# Mutating a minibinder against a ribonuclease P protein

The target was the ribonuclease P protein component from Rickettsia peacockii.

Target sequence: MSITSLKNQKEFELINKLGKKLHERYFILVIATKLPKIFLESKYNTFLGIKVSRKLSKKAVVRNKIKRRIRHLIRIIVSDSSFKAIKFAMIIIPRKGFEEINFSHLNYELSKVILRNM

Starting binder sequence: MSREEIERALKKLALIYKFFISDSKDYAEDAAERGDEERAERYRAATRIYKAQLEMVRRALRRVQQ

Here is the predicted structure of the unmutated complex.
């Protein structure tokens, strides 16, 4: 199965309202496993929103680099068989220091929080 | 390892190398913008290595899928 982005502000608001908000050292994760019909009817299994605050960086180029990093990382995480049959949506909000964490540490921390809250 | 397990592992490895390619390219750009050309070149060299590894993984994946 595959991953797609949250498409618009309405979808972000839906997941933000339905999701469990988890505050971690380097990111905030909002995760929803009880999804509205619009997501259940989709062919996609994972719905990803990314919000990078202007407080983290005023430069759009930097914020877009952070978004690319998150997209690649989530694709790796959800490729694991543990996520195969589960539909869920999430919003990731990176906190200061996010880009300085090495791949192994970030992969472990994100995978752990996501799996624990499904 | 079964054929399906090998295929899944190779697909995951390809995604990991794609991540490292994206990261190292971004770090090279950032270093170049700061004028740190030695660091920029280290990241460009890393990018070339990761691209070569990705190509090897893609070749292995094609053989497994045949």
């Amino acid at each position: 199965m595959s991953i797609t982005s949250l498409k618009n502000q309405k979808e972000f608001e839906l997941i933000n309202k339905l999701g469990k908000k988890l505050h971690e050292r380097y990111f905030i994760l909002v995760i929803a496993t009880k999804l509205p019909k619009i997501f259940l009817e989709s062919k996609y299994n994972t719905f990803l929103g990314i919000k990078v605050s202007r407080k983290l960086s005023k430069k759009a180029v930097v914020r877009n680099k952070i978004k690319r990093r998150i997209r690649h990382l989530i694709r790796i995480i959800v490729s694991d068989s543990s996520f195969k049959a589960i539909k869920f949506a999430m919003i990731i909000i990176p906190r200061k220091g996010f880009e300085e964490i090495n791949f192994s540490h970030l992969n472990y921390e994100l995978s752990k929080v996501i799996l624990r809250n499904m | 390892m079964s054929r399906e397990e090998i295929e899944r592992a190779l697909k995951k490895l390809a995604l990991i190398y794609k991540f490292f390619i994206s990261d190292s390219k971004d770090y090279a750009e950032d270093a170049a913008e700061r004028g740190d050309e030695e660091r920029a070149e280290r990241y460009r060299a890393a990018t070339r290595i990761y691209k070569a590894q990705l190509e090897m993984v893609r070749r292995a994946l094609r053989r497994v899928q045949q």

Every structure and binding outcome here was predicted, with no experimental measurement behind it.

## Mutant 1

The binder's first helix received L to A at position 15, K to E at 18 and Y to G at 27. Computed binding went down from the starting design, which remained the reference. L15 had packed against target R75 and I76, whereas K18 and Y27 had only grazed the target. Alanine probably sacrificed that packing, but the mutant could not be placed reliably, so the cause was uncertain.

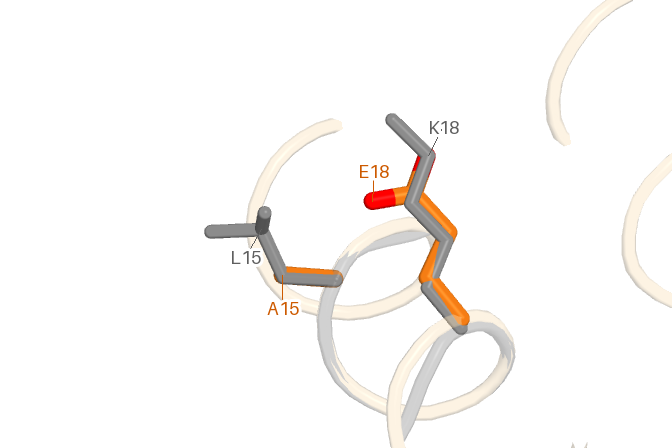
L to A at 15 and K to E at 18, with the old binder overlaid on the new pose (old side chains gray, new orange, target residues blue when near enough to draw). Here and below, any dashes link polar atoms that lie close in one sampled model; the description keeps to bonds found in a majority of the models.

## Mutant 2

This mutant combined L to F at position 15, F to M at 19, F to W at 20 and S to Q at 22. The calculation strongly disfavored it. Binder F19 had nestled among target R69, H72, L73, I76 and F103, flanked by its neighbors L15 and F20. Reshaping all three side chains may have spoiled the fit even though they stayed hydrophobic, but no dependable pose emerged to show how.

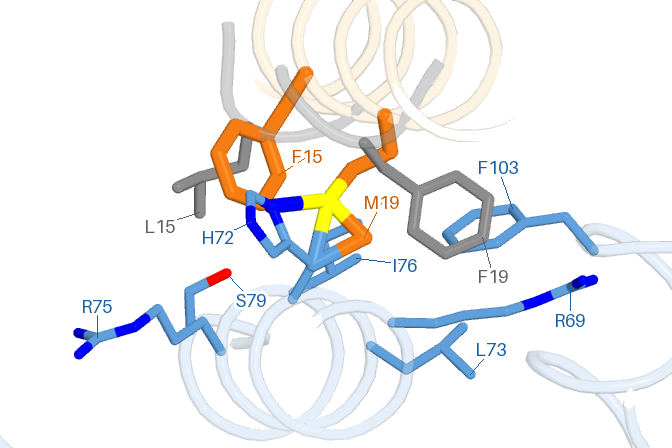
F to M at 19 and L to F at 15, with target R69, H72, R75, I76 and F103.

## Mutant 3

The second helix took R to E at positions 59 and 63. Computed binding was essentially unchanged, and the reference stood. Neither position held a steady target contact with either charge, which probably explained the tolerance. Elsewhere, binder Y27 gained packing against target K65, while binder F19 lost touch with L73 and E29 lost its salt bridge to K65.

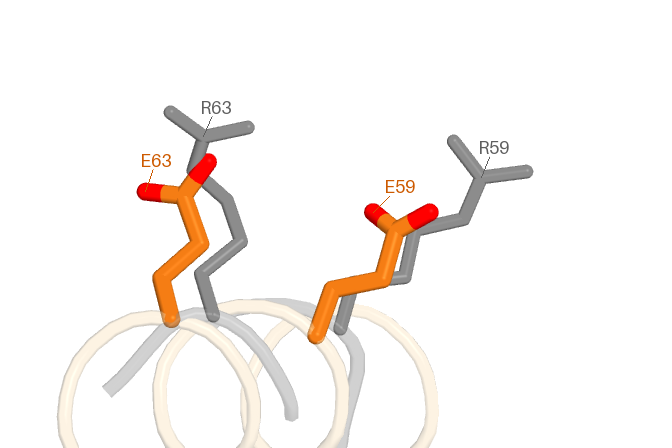
R to E at 59 and 63, with no target residue near enough to draw.

## Mutant 4

The mutations were L to Y at position 15, F to S at 19, S to Y at 22 and D to W at 26. Computed binding fell, and none was kept. Serine could hardly fill the space of the binder's F19 ring, and tryptophan lacked the charge that had paired D26 with target R68. Either loss could have mattered, though the new arrangement was too uncertain to interpret.

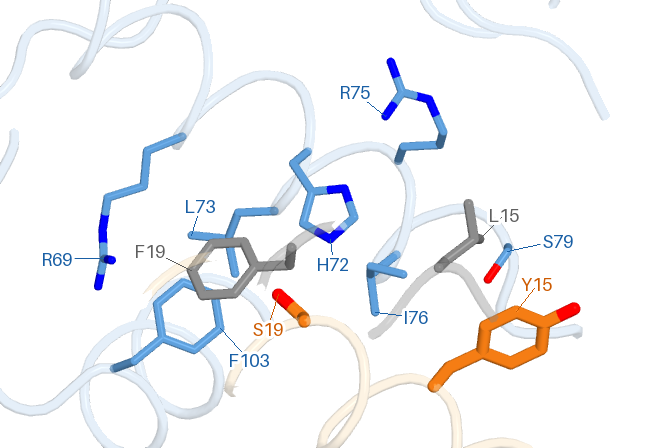
F to S at 19 and L to Y at 15, with target R69, H72, R75, I76 and F103.

## Mutant 5

Next came L to W at position 15, F to M at 20, S to L at 22 and D to Q at 23. Computed binding dropped far below the reference. Binder D23 had formed a salt bridge with target R69, and F20 had rested against target F103. Removing that charge and that ring while enlarging position 15 plausibly disturbed several parts of the interface, and the mutant found no convincing placement.

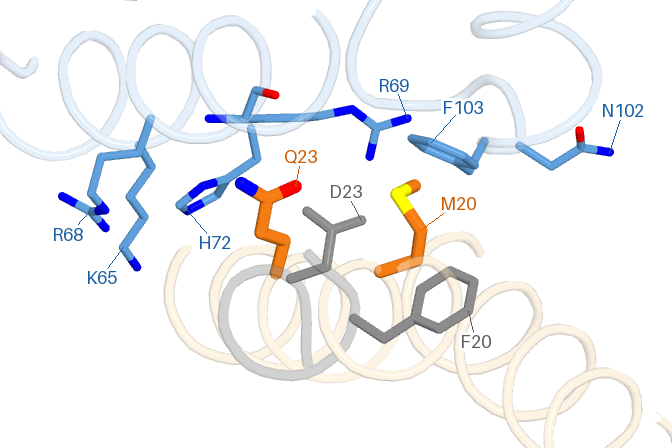
D to Q at 23 and F to M at 20, with target K65, R68, R69, H72 and F103.

## Mutant 6

I to F at position 16 was joined by F to Y at 20, D to Q at 23 and D to E at 26. The set was heavily disfavored by the calculation and discarded. Binder I16 had packed against target I76 and F103, where a bulky ring might not have fitted, and position 23 again lost its charge opposite target R69. Without a trustworthy pose, both explanations stayed tentative.

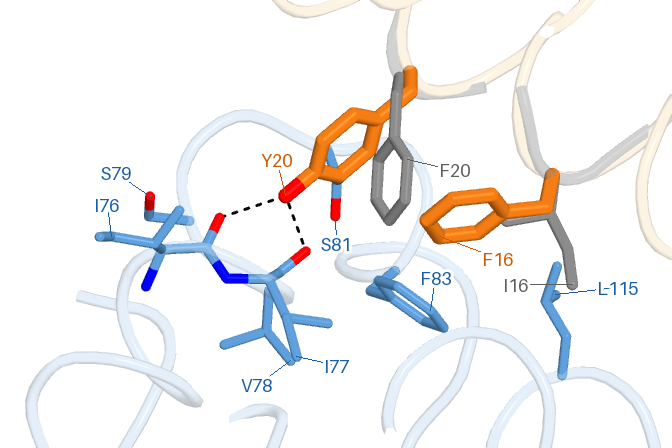
F to Y at 20 and I to F at 16, with the old binder overlaid on the new pose near target I76, I77, V78 and F83.

## Mutant 7

This mutant carried K to E at position 18, D to E at 23 and Y to F at 27. Computed binding went up slightly, making it the new reference. Where K18 had merely brushed target H72, E18 formed a salt bridge with target R75. E23 preserved the bridge to target R69, and F27 made no lasting contact. An added acid facing this basic surface was a plausible source of the gain, although it was not tested alone.

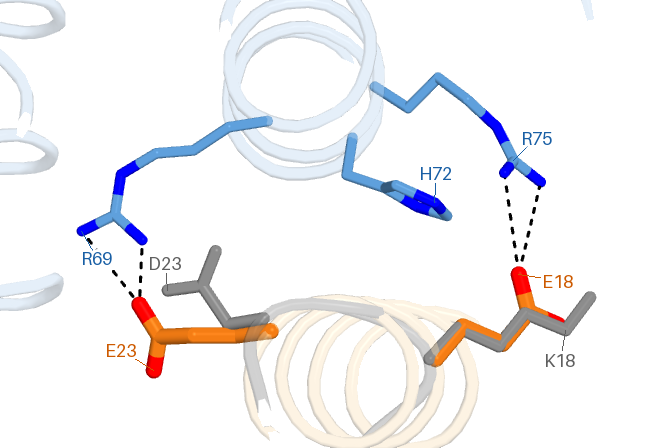
D to E at 23 and K to E at 18, with target R69, H72 and R75.

## Mutant 8

F to Y at position 19 was paired with K to Q at 25. The calculation slightly favored the pair, and both were carried forward. Tyrosine kept the ring's packing against target R69, H72, L73, I76 and F103 and added a hydrogen bond to R69. Binder position 25 had no stable contact before or after, so the new hydroxyl offered the likelier, though unproven, explanation.

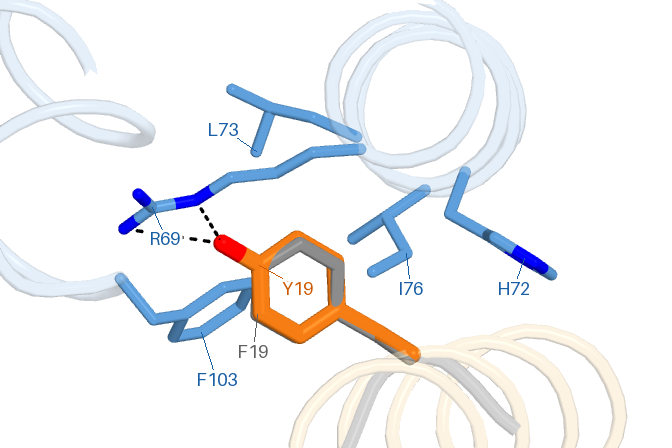
F to Y at 19, with target R69, H72, L73, I76 and F103.

## Mutant 9

The binder received S to T at position 2, F to G at 27, D to T at 30 and R to E at 63. Computed binding rose, and this became the reference. Position 30 exchanged a salt bridge with target K65 for a hydrogen bond, while binder E23 gained packing against target R69. The other mutated positions made no steady contacts. The helix may have settled better against these basic residues, but no single mutation could be credited.

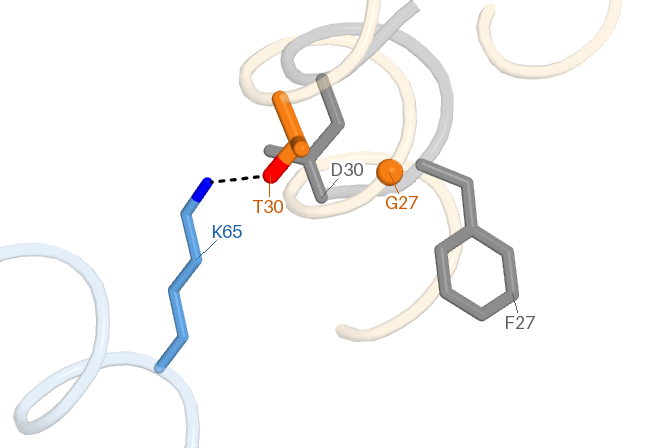
D to T at 30 and F to G at 27, with target K65.

## Mutant 10

T to S at position 2, Y to F at 19 and E to D at 23 restored starting residues. Computed binding went down, so the reference held. F19 retained its packing but lost the hydrogen bond to target R69. The shorter D23 still formed a salt bridge with that arginine but no longer packed against it. With binder position 2 in a loop off the interface, a looser hold on R69 seemed responsible.

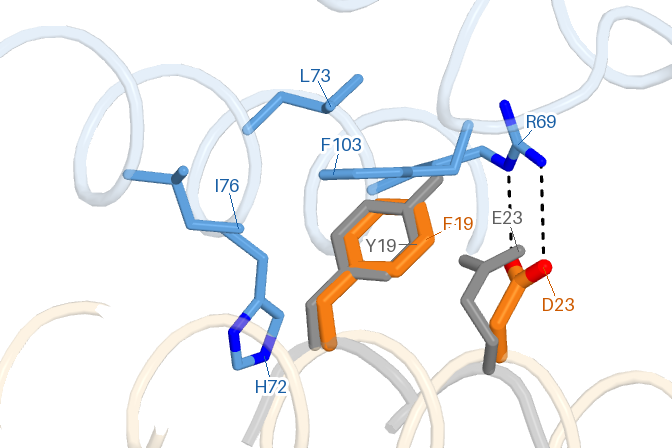
Y to F at 19 and E to D at 23, with target R69, H72, L73, I76 and F103.

## Mutant 11

Here A to G at position 14 and T to D at 30 accompanied Y to F at 19 and E to D at 23. The calculation disfavored the combination. The same hydrogen bond and packing at target R69 disappeared. In addition, binder D30 only skimmed target K65, to which threonine had hydrogen-bonded, and binder E29 lost its bridge to that lysine. Losses at both sites may have contributed.

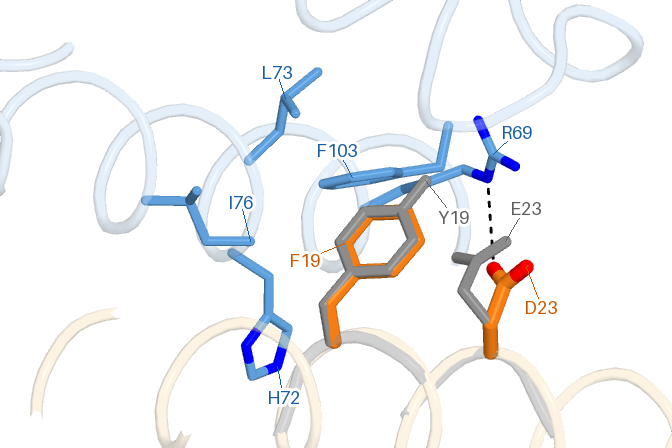
Y to F at 19 and E to D at 23, beside target R69, H72, L73, I76 and F103.

## Mutant 12

The mutations were I to V at position 16, E to Q at 18 and D to E at 26. Computed binding fell sharply. In the reference, I16 had packed against target I76, E18 had paired with R75, and D26 had bridged to R68 while meeting K65 through packing and a backbone hydrogen bond. The mutant had no reliable pose, suggesting that even modest changes in length and charge could together unsettle the interface.

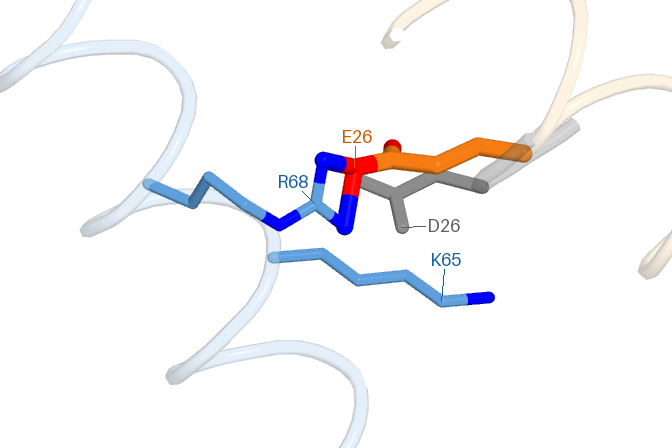
D to E at 26, with target K65 and R68.

## Mutant 13

A to L at position 46, in the second helix, was combined with Y to F at 19 and E to D at 23. The result was lower computed binding. L46 made no regular target contact, while the hydrogen bond from position 19 and the packing from 23 vanished at target R69, as did binder E29's bridge to K65. Three declines with different accompanying mutations implicated the shared pair, without separating its members.

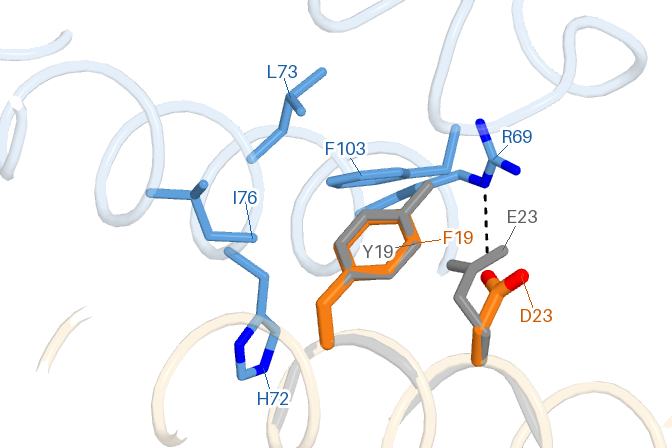
Y to F at 19 and E to D at 23, near target R69, H72, L73, I76 and F103.

## Mutant 14

This mutant had A to G at position 14, R to A at 42, Y to N at 50 and E to G at 55. Computed binding edged up, and all four entered the reference. None of these positions, spread over both helices, steadily touched the target before or after, so the contacts did not explain the gain.

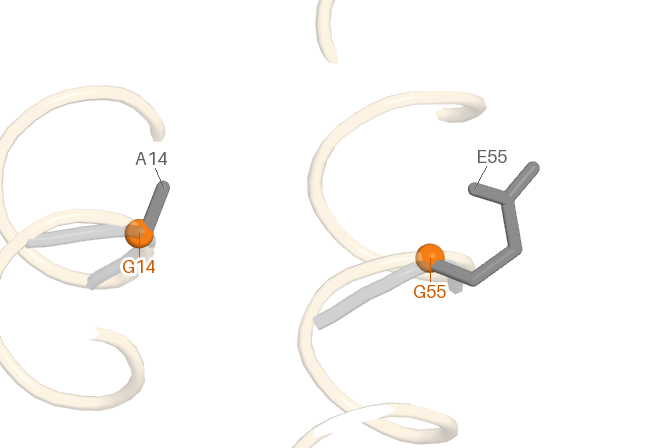
A to G at 14 and E to G at 55, with no target residue near enough to draw.

## Mutant 15

The first helix took E to Y at position 4, L to K at 15, S to N at 22 and D to E at 26. The calculation strongly disfavored them. Lysine put a positive charge where leucine had packed against target R75 and I76, a likely mismatch with both. Binder S22's packing against H72 and D26's bridge to R68 may also have suffered, but the predicted placement was too doubtful to tell.

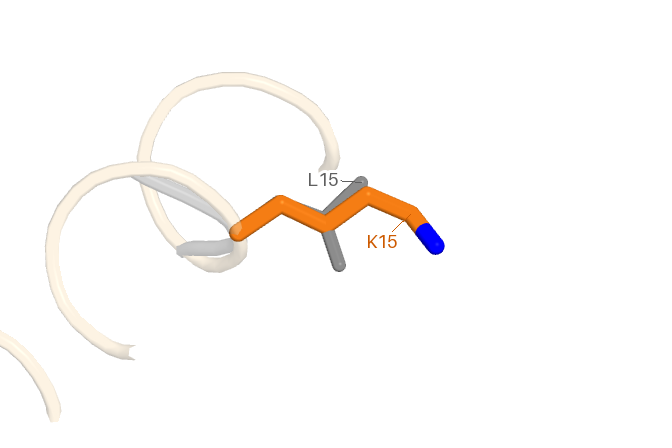
L to K at 15, with the old binder overlaid on the new pose and no target residue near enough to draw.

## The final design and what the predictions favored

Mutant 14 was the best overall, accumulating the mutations of mutants 7, 8, 9 and 14. Its computed binding was far above that of the start, and its interface was predicted with moderate confidence.

Final binder sequence: MTREEIERALKKLGLIYEYFISESQDGAETAAERGDEERAEAYRAATRINKAQLGMVRRALREVQQ

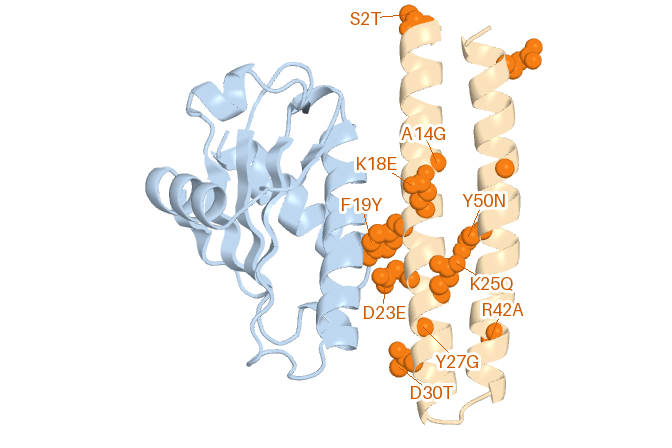
The final complex, with the target pale blue, the binder pale orange and side chains that differ from the start as orange spheres.

The predictions favored a first helix with a hydrophobic center: L15 against target R75 and I76, I16 against I76, F20 against F103, and an aromatic ring at 19 among R69, H72, L73, I76 and F103. Tyrosine appeared preferable there, although its hydrogen bond to R69 was not seen in the final model. The binder's small S22 rested against target H72.

Around that center, they favored acids facing the target's basic residues: binder E18 with R75, E23 with R69, D26 with R68 and E29 with K65, which also made a hydrogen bond with binder T30. Toward the other end, binder K12 paired with target D80 and packed against I76, while binder R8 touched S81 but lay near the like charge of target K84.

Every mutant that replaced binder L15, I16, F20, S22 or D26, removed the ring at 19 or neutralized position 23 was disfavored, always alongside other mutations. With that caveat, the predictions favored preserving those side chains, keeping Y19 and E23 together, and avoiding changes of size or charge in the hydrophobic center.